How does a small antibody domain hold on to a patch that is both acidic and greasy? The target is acyl carrier protein, which carries growing fatty acid chains in the cell. At this site its Asp37, Asp40, Glu43, Glu15 and Glu50 bring negative charge, while Leu17, Leu39, Val42 and Met46 offer oily surface among them. A binder has to answer both demands at once.

Target: MSSSTEKRIKKIISEQLGIKQENIVNTDVFTKDLGADSLDTVELVMALEEEFDTEISDENAEKITTVQEAINYFNNFKN

The binder is a nanobody, a single antibody domain that reaches its target through three loops, CDR1, CDR2 and CDR3. Its residues are numbered sequentially along the chain.

Starting binder: QVQLVESGGGSVQPGESLRLSCQASGRAISDFDVAWYRQAPGKQRELVARIYRRGITSYGDSAWGRFTISRDNTRNTVYLQMTSLNVEDTAVYYCNGLGPVEGEEDEIASYWGRGTQVTVSS

Here is the predicted structure of the unmutated complex.
């Protein structure tokens, strides 16, 4: 079941990593499964902060390692 | 050493256009996410535009439909094309590069240019 937050996050991942949105599985690990390097992960955080108009602490950013974890985090900032 | 040098600033009248350049040396500009920030006297520095390594662009509220960021890897340069300039665009414009530290591939650093002045006045 897809949500607005899920769709928005997958679109950003697709754009930032160059992966087709249909190939992104919610259980994917950004580094391991989607091939994100260190700069890619910083880019994703910046793009998500812009999309959801919020700032993510370094502590919280470290806890977000999978697509589903990102969805869960940003469900609290629905705009 | 990585260096970013801005150029293209100057004085123009309202409604005119300018193109700013940010040229990298020491490393390929394609290794960086590059952003333009600006700071007017007495104000906080604000994001104008950003171009990510993969070419995706993002714009701050102040740039709304008037500015275009672009990259030319063969010239190792990022441009900010500014059109329909008005007095509120008067500021020092800074180039920022976010990318790997020389010799430390897992380390990410922020590099700033010295800035270029843009003045819009009648």
């Amino acid at each position: 079941m897809s949500s607005s937050t899920e769709k928005r996050i997958k679109k950003i991942i697709s754009e930032q990593l160059g992966i087709k949105q249909e190939n992104i599985v919610n259980t994917d690990v950004f580094t391991k499964d989607l091939g994100a390097d260190s700069l890619d992960t910083v880019e994703l955080v910046m793009a998500l902060e812009e999309e959801f108009d919020t700032e993510i602490s370094d502590e919280n950013a470290e806890k977000i390692t999978t697509v589903q974890e990102a969805i869960n985090y940003f469900n609290n900032f629905k705009n | 050493q990585v260096q970013l040098v801005e150029s293209g600033g100057g004085s123009v009248q309202p409604g005119e256009s300018l193109r700013l350049s940010c040229q990298a040396s020491g490393r390929a500009i394609s290794d960086f996410d590059v952003a333009w920030y600006r700071q007017a006297p007495g104000k906080q520095r604000e994001l104008v535009a950003r171009i990510y390594r993969r070419g995706i662009t993002s714009y701050g509220d102040s740039a709304w439909g008037r500015f275009t960021i672009s990259r030319d890897n063969t010239r190792n340069t990022v441009y900010l094309q500014m059109t329909s300039l008005n007095v509120e665009d008067t500021a020092v414009y800074y180039c920022n590069g976010l990318g790997p530290v020389e010799g430390e591939e897992d380390e990410i650093a922020s590099y700033w240019g010295r800035g270029t002045q843009v003045t819009v006045s009648s």

Both the structures and the outcomes discussed here are computed from predicted models of the interface, not measured. Each design changes the parent, meaning the best design so far, and replaces it only if it scores above it.

Begin with two loops at once. R54K swaps one positive side chain for another in CDR2, and P100L puts a flexible oily side chain in CDR3. What does R54K/P100L do?

Result: the design scores above the parent and becomes the new parent. Arg54 hydrogen-bonds to the backbone of target Gln16 and Leu17 and packs against Leu17; Lys54 keeps the bond to Gln16 and packs there instead. Pro100 has no steady contact, whereas Leu100 rests on target Leu39. That added oily contact may help, but the two changes are not separated.

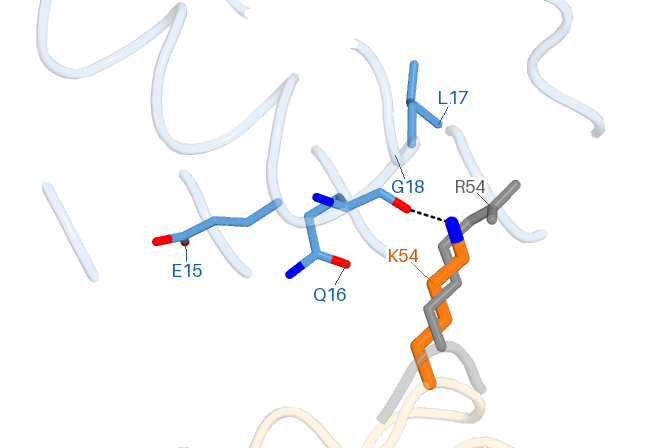
R54K in close-up, old side chain gray and new one orange, with target Glu15, Gln16, Leu17 and Gly18 in blue. Throughout, dashed lines are the polar contacts of just the one model drawn; the description keeps to bonds found in a majority of the models.

Now consider charge. S30E adds an acid in CDR1, and D106G removes one from CDR3, near target Ser38. How does S30E/D106G fare?

Result: the modelled interaction gets stronger, and this design is the next parent. Residue 30 has no steady contact before or after. Asp106 only grazes Ser38, while Gly106 makes a hydrogen bond to it through its own backbone. Ile108 loses its packing on Val42. The new bond is a plausible source of the gain, though the pairing leaves that unproven.

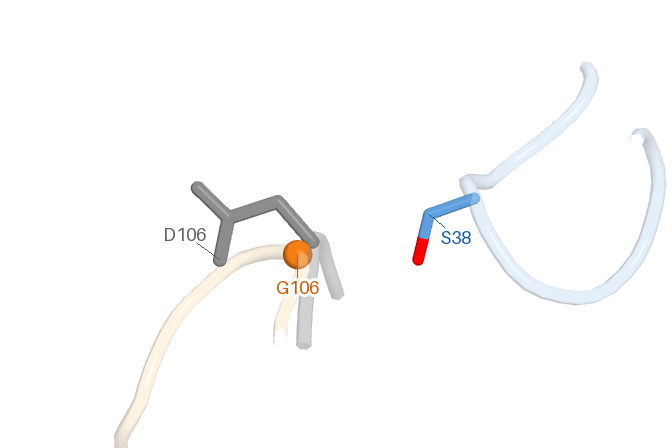
D106G in close-up, with target Ser38.

What is one leucine worth? L98G strips the side chain from a CDR3 residue that sits near target Leu39, Val42 and Met46.

Result: the change is predicted to destabilize the complex severely, so the parent stays. Leu98 has only light contact with those three oily residues, and Gly98 keeps just a trace of it, at Leu39. The likely reason is lost hydrophobic surface, although the contacts look modest for so large a drop.

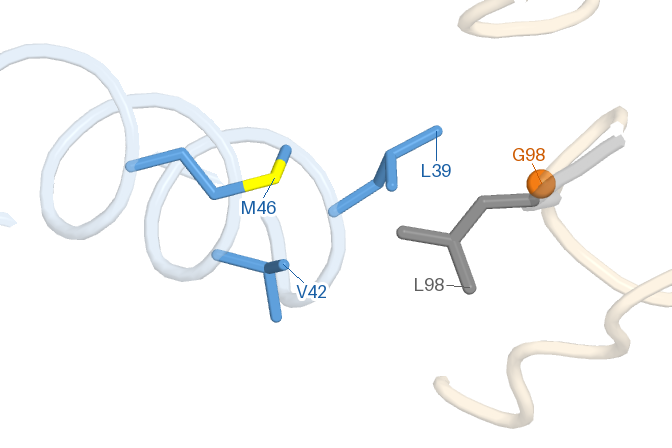
L98G in close-up, with target Leu39, Val42 and Met46.

Can a neutral side chain stand in for a charged one? R53Q replaces a CDR2 arginine with a polar residue of no charge, and G99N adds a polar side chain in CDR3.

Result: R53Q/G99N scores far below the parent, which is kept. Arg53 forms salt bridges with target Asp37, Asp40 and Glu43 and packs on Leu39; Gly99 lightly touches Leu39. In the new model neither residue settles into a reliable position. Glutamine cannot form those salt bridges, which probably matters, but G99N may share the blame.

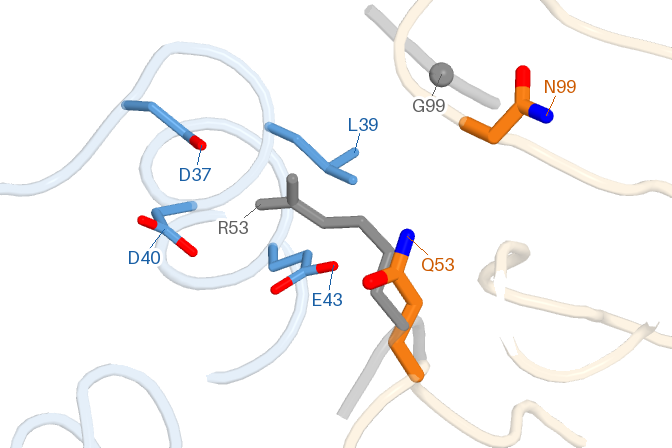
R53Q and G99N in close-up, with target Asp37, Leu39, Asp40 and Glu43.

If the site is acidic, does more positive charge nearby help? Y59R tests this at the edge of CDR2, near target Glu50.

Result: affinity is expected to stay about the same, and the parent is retained. Tyr59 makes only marginal contact with Glu50, and so does Arg59. A positive charge probably earns little when it does not engage its partner closely.

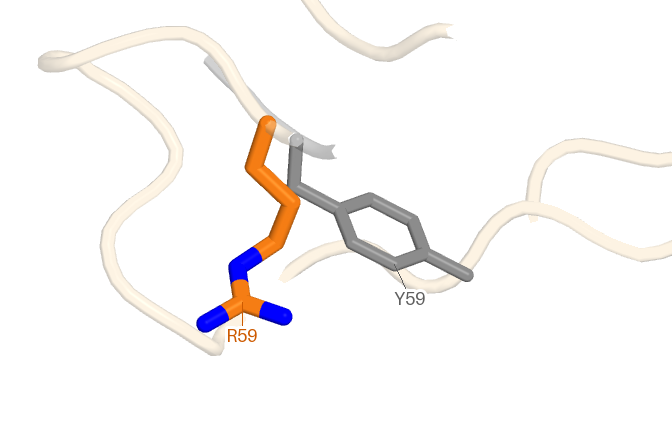
Y59R in close-up, at a position with no target residue near enough to be drawn.

What about a positive charge closer in? S58K places lysine in CDR2 where serine hydrogen-bonds to target Glu50, and G106N gives CDR3 a polar side chain beside Ser38.

Result: S58K/G106N is expected to reduce affinity, so the parent stands. Lys58 packs on Glu50, but the serine's hydrogen bond is gone. Asn106 barely meets Ser38, without the backbone bond that Gly106 makes. Ile108 regains packing on Val42, evidently not enough to compensate. Either lost hydrogen bond could contribute; the design cannot say which.

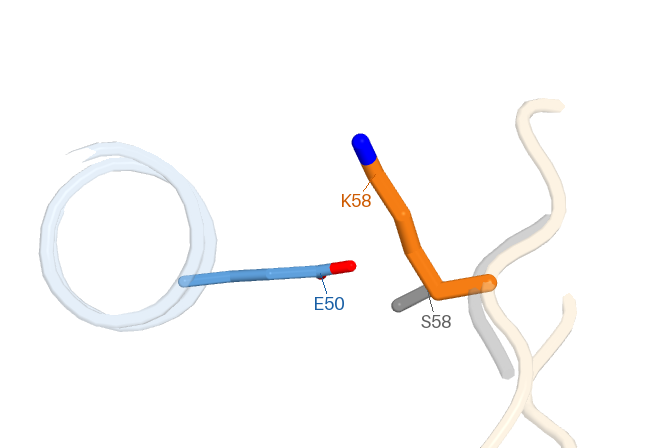
S58K in close-up, with target Glu50.

Return to Arg53. R53P offers a rigid, uncharged residue, and G99D puts an acid in CDR3 near target Leu39. What should we expect of R53P/G99D?

Result: the modelled interaction gets much weaker, and the parent is unchanged. The arginine's salt bridges to Asp37, Asp40 and Glu43 have no counterpart in proline, and neither new residue has a dependable placement. An added acid also suits an acidic surface poorly. Both changes are therefore suspects.

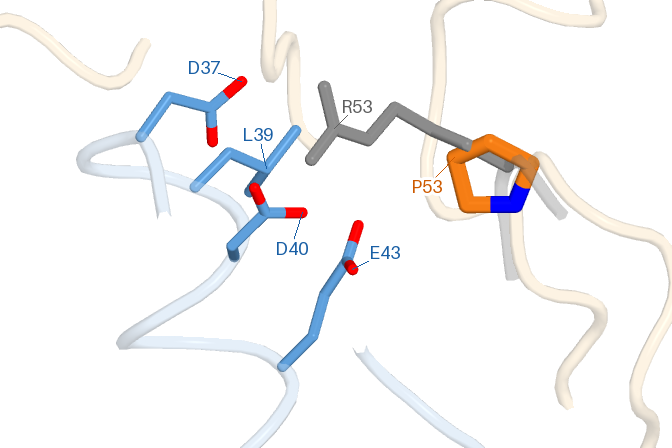
R53P laid onto the earlier design's pose, with target Asp37, Leu39, Asp40 and Glu43.

Would more oily bulk help? S58I puts a branched hydrophobic residue near Glu50, and I108F puts an aromatic ring in CDR3 where isoleucine packs on target Ser38 and Leu39.

Result: S58I/I108F falls far below the parent, which remains in place. Ile58 has no steady contact where Ser58 has its hydrogen bond. Phe108 packs on Val42 rather than on Ser38 and Leu39, and Arg50 loses its packing on Met46. The larger ring may fit less well at 108, but the damage cannot be assigned to one change.

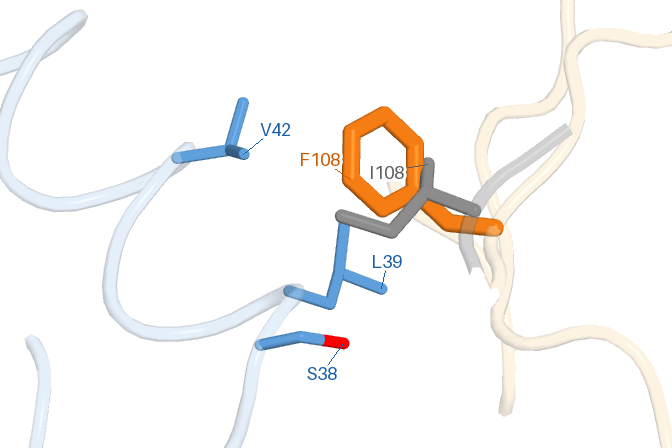
I108F in close-up, with target Ser38, Leu39 and Val42.

And what of more polar side chains? Y52H trades a CDR2 tyrosine for a smaller ring, while I108Q replaces the oily CDR3 residue with an amide.

Result: Y52H/I108Q is predicted to destabilize the complex strongly, and the parent holds. Tyr52 packs on target Glu43, and Ile108 on Ser38 and Leu39; neither replacement has a trustworthy position. Glutamine is a poor match for oily Leu39, a likely part of the problem, with the histidine's share unknown.

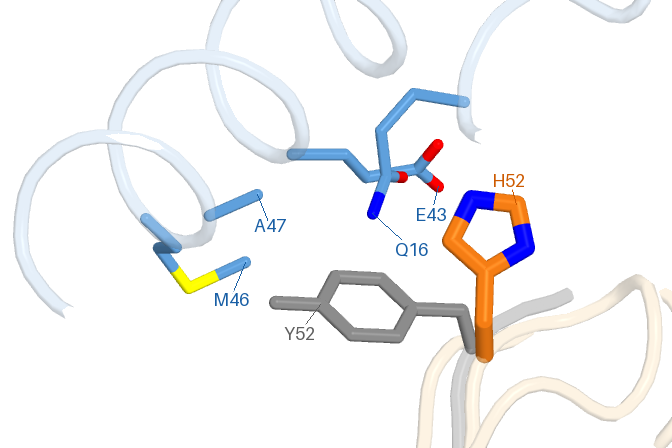
Y52H laid onto the earlier design's pose, with target Gln16, Glu43, Met46 and Ala47.

Now look at CDR1, where binder Asp33 sits close to target Glu43, acid beside acid. What happens when D33V makes this residue oily and neutral?

Result: the change is expected to enhance affinity, and the design becomes the parent. Val33 packs on both Leu39 and Glu43. Nearby, Tyr52 gains packing on Gln16 and Met46 and a hydrogen bond to the backbone of Ala47. Removing like-charge repulsion and adding oily contact with Leu39 together offer a reasonable explanation.

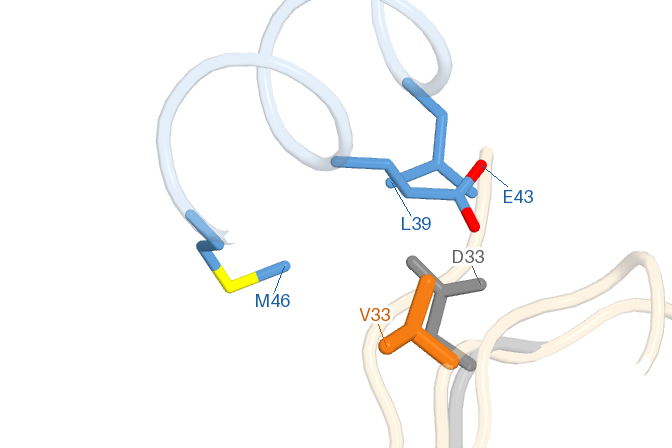
D33V in close-up, with target Leu39, Glu43 and Met46.

Arg53 deserves a question of its own. In this parent it holds salt bridges to target Asp37, Asp40 and Glu43, and its backbone also hydrogen-bonds to Glu43. What does R53N do by itself?

Result: the design scores far below the parent, which is kept. Asn53 does not find a reliable place in the model, and the arginine's contacts go with it. Asparagine is polar but uncharged and shorter, so it cannot replace the salt bridges. Here no second change clouds the reading.

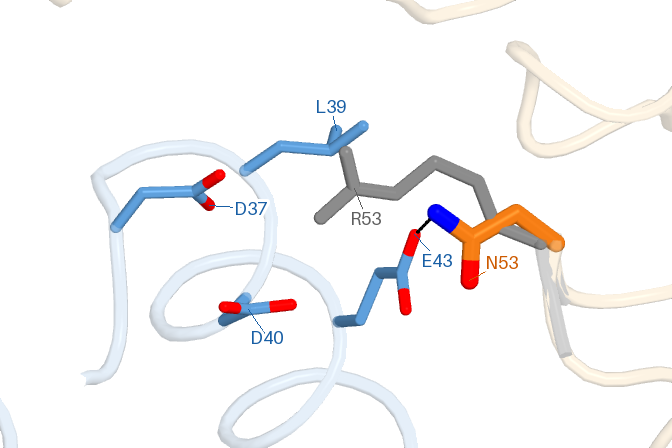
R53N in close-up, with target Asp37, Leu39, Asp40 and Glu43.

If valine occupies position 33, could a positive charge serve there, close to Glu43? V33R tries it, together with L98Y, which puts a polar-tipped ring near target Met46.

Result: V33R/L98Y weakens the modelled interaction greatly, and the parent survives. Val33's packing on Leu39 and Glu43 and Leu98's packing on Met46 are not replaced by any confident arrangement. Two larger side chains may crowd this oily area, though that is only an inference, and the changes are not separated.

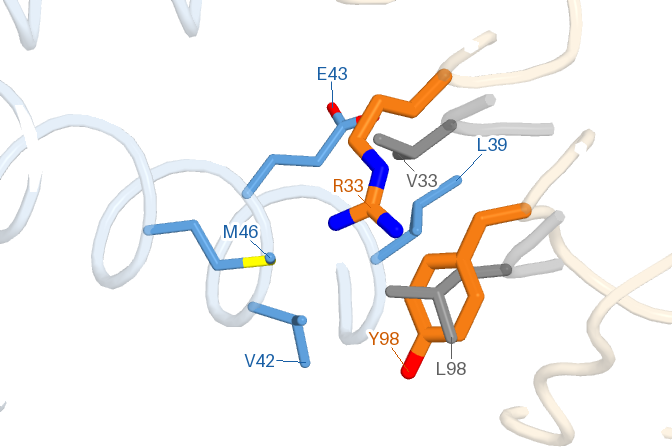
V33R and L98Y in close-up, with target Leu39, Val42, Glu43 and Met46.

Can aromatic rings improve the far end of CDR2? K54F and I56F place two there, near target Gln16 and Leu17.

Result: K54F/I56F scores below the parent, which stays. Phe54 packs on Gln16 and Glu43 but leaves Leu17. Phe56 drops Ile56's packing on Glu15 and Gln16 for a faint touch at Ala47. Tyr52 loses Gln16, while Ser58 gains packing on Glu50. The larger rings seem to rearrange contacts more than add to them.

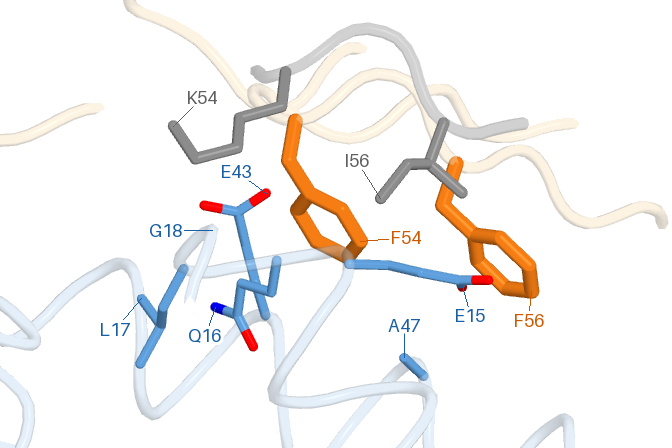
K54F and I56F in close-up, with target Glu15, Gln16, Leu17, Gly18, Glu43 and Ala47.

Suppose instead that K54L supplies a smaller oily side chain, while S58G deletes the serine's. Does K54L/S58G shift the balance?

Result: the design comes out about level with the parent, which is not replaced. Leu54 packs on Leu17 but gives up Gln16, Gly58 barely reaches Glu50 after losing the hydrogen bond, and Ile56 no longer packs on Gln16. These losses cost little overall; perhaps the contacts are minor, or one change offsets the other.

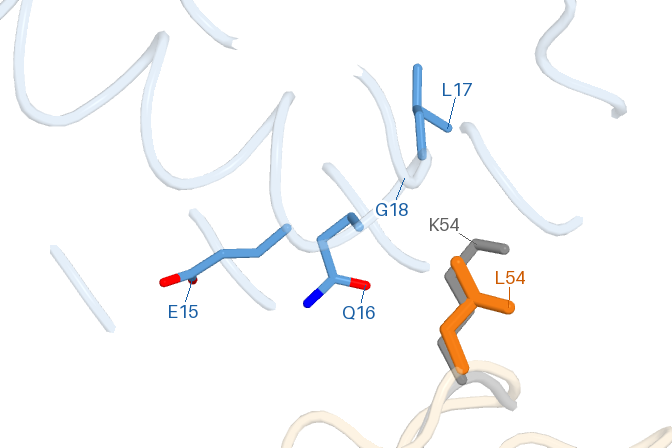
K54L in close-up, with target Glu15, Gln16, Leu17 and Gly18.

What if CDR2 loses a positive charge and gains a negative one? R50L removes an arginine that pairs with target Glu50, and Y52D puts an acid beside Glu43.

Result: R50L/Y52D is predicted to destabilize the complex severely, so the parent remains. Leu50 keeps the packing on Met46 but not the salt bridge. Asp52 faces the like charge of Glu43 and lacks tyrosine's contacts with Gln16, Met46 and Ala47. Both changes run against an acidic surface, a likely cause of the loss.

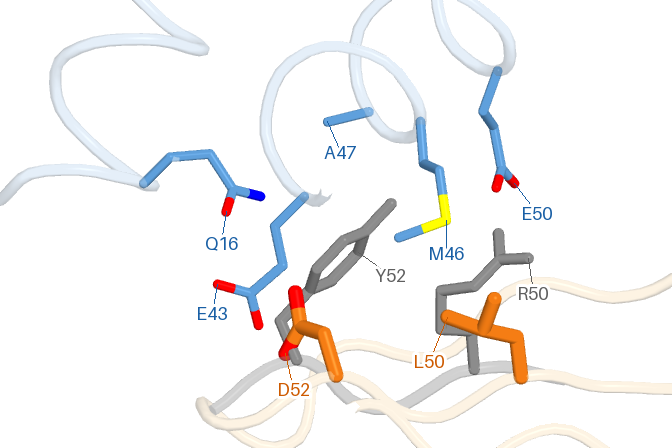
Y52D and R50L in close-up, with target Gln16, Glu43, Met46, Ala47 and Glu50.

Is it enough for residue 52 to be oily? Y52I keeps hydrophobic character without the ring, and G99Q adds a polar side chain in CDR3.

Result: Y52I/G99Q leaves predicted affinity far lower, and the parent is kept. Ile52 packs only on Glu43, losing the tyrosine's packing on Gln16, Met46 and Ala47 and its hydrogen bond to Ala47's backbone. Gln99, like Gly99, barely meets Leu39. The tyrosine's lost reach is a likely factor, though G99Q is not excluded.

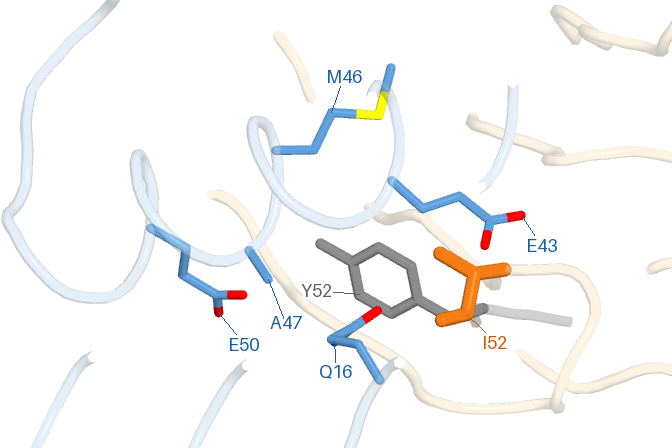
Y52I in close-up, with target Gln16, Glu43, Met46, Ala47 and Glu50.

How much side chain do positions 33 and 98 need? V33A trims one, and L98T makes the other smaller and more polar.

Result: V33A/L98T is expected to reduce affinity, and the parent stands. Ala33 still packs on Glu43 but no longer on Leu39; Thr98 still packs on Met46. Less oily surface is a sensible explanation, shared between two changes.

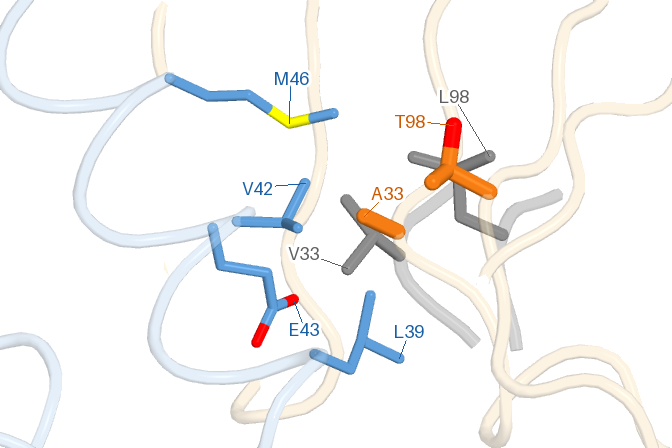
V33A and L98T in close-up, with target Leu39, Val42, Glu43 and Met46.

Can an aromatic ring do the work of Arg50? R50Y asks this alone, at a CDR2 residue that touches both target Met46 and Glu50.

Result: the modelled interaction gets weaker, leaving the parent in place. Tyr50 still packs on Met46, but the salt bridge with Glu50 disappears. Since the packing survives, the missing charge pair is the likeliest cause.

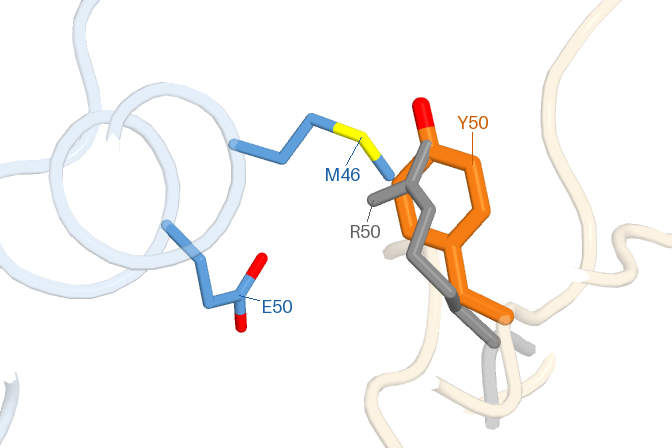
R50Y in close-up, with target Met46 and Glu50.

Finally, S58L tests an oily side chain alone beside target Glu50. Does packing make up for a hydrogen bond?

Result: it scores below the parent, which is retained. Leu58 packs on Glu50, but Ser58's hydrogen bond is lost. An oily side chain is probably a poor partner for an acid.

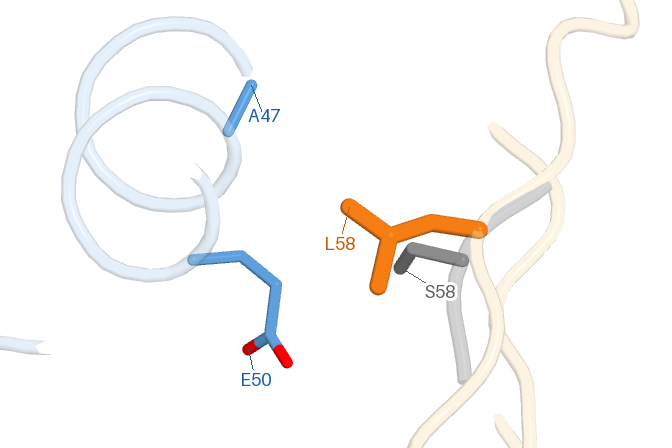
S58L in close-up, with target Ala47 and Glu50.

The best design is therefore the parent set by D33V, which also carries S30E, R54K, P100L and D106G. It scores far above the starting binder.

Final binder: QVQLVESGGGSVQPGESLRLSCQASGRAIEDFVVAWYRQAPGKQRELVARIYRKGITSYGDSAWGRFTISRDNTRNTVYLQMTSLNVEDTAVYYCNGLGLVEGEEGEIASYWGRGTQVTVSS

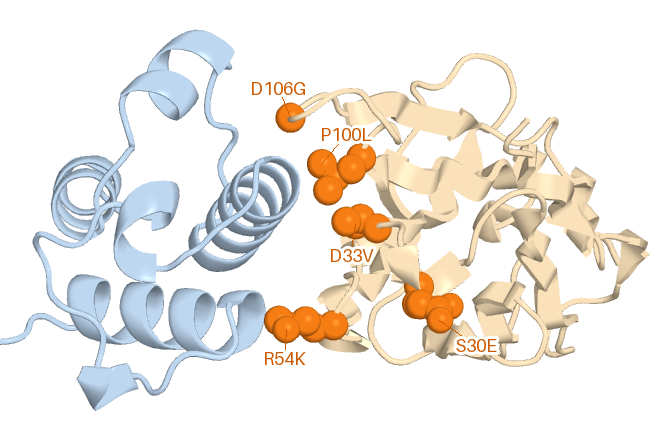
The whole final complex, target pale blue and binder pale orange, with the side chains that differ from the start as orange spheres.

What, then, does this target want from a binder? The predictions favor positive charge where it can pair closely with acids. Arg53, facing Asp37, Asp40 and Glu43, is the clearest case: every replacement does far worse, including asparagine alone. Arg50, paired with Glu50, also earns its place. Yet charge at the margin, as at position 59, brings nothing.

Between the charges, the predictions favor fitted oily side chains. Valine suits position 33 better than aspartate, and leucine at 98 clearly outdoes glycine. Isoleucine at 108 and tyrosine at 52 look valuable, but their replacements were tested only alongside other changes. Leu100 and the backbone bond from Gly106 arrive in improved designs, also with partners.

Position 54 seems more tolerant: lysine serves well, and leucine, paired with S58G, holds level. At 58, serine is preferable to leucine, but its hydrogen bond may not be essential, since glycine appears in that same level design. Avoid acids facing Glu43, uncharged substitutes for Arg53, and oily bulk beside Glu50. Treat side chains at 99 with caution: all those tried sit in much weaker designs, but never alone.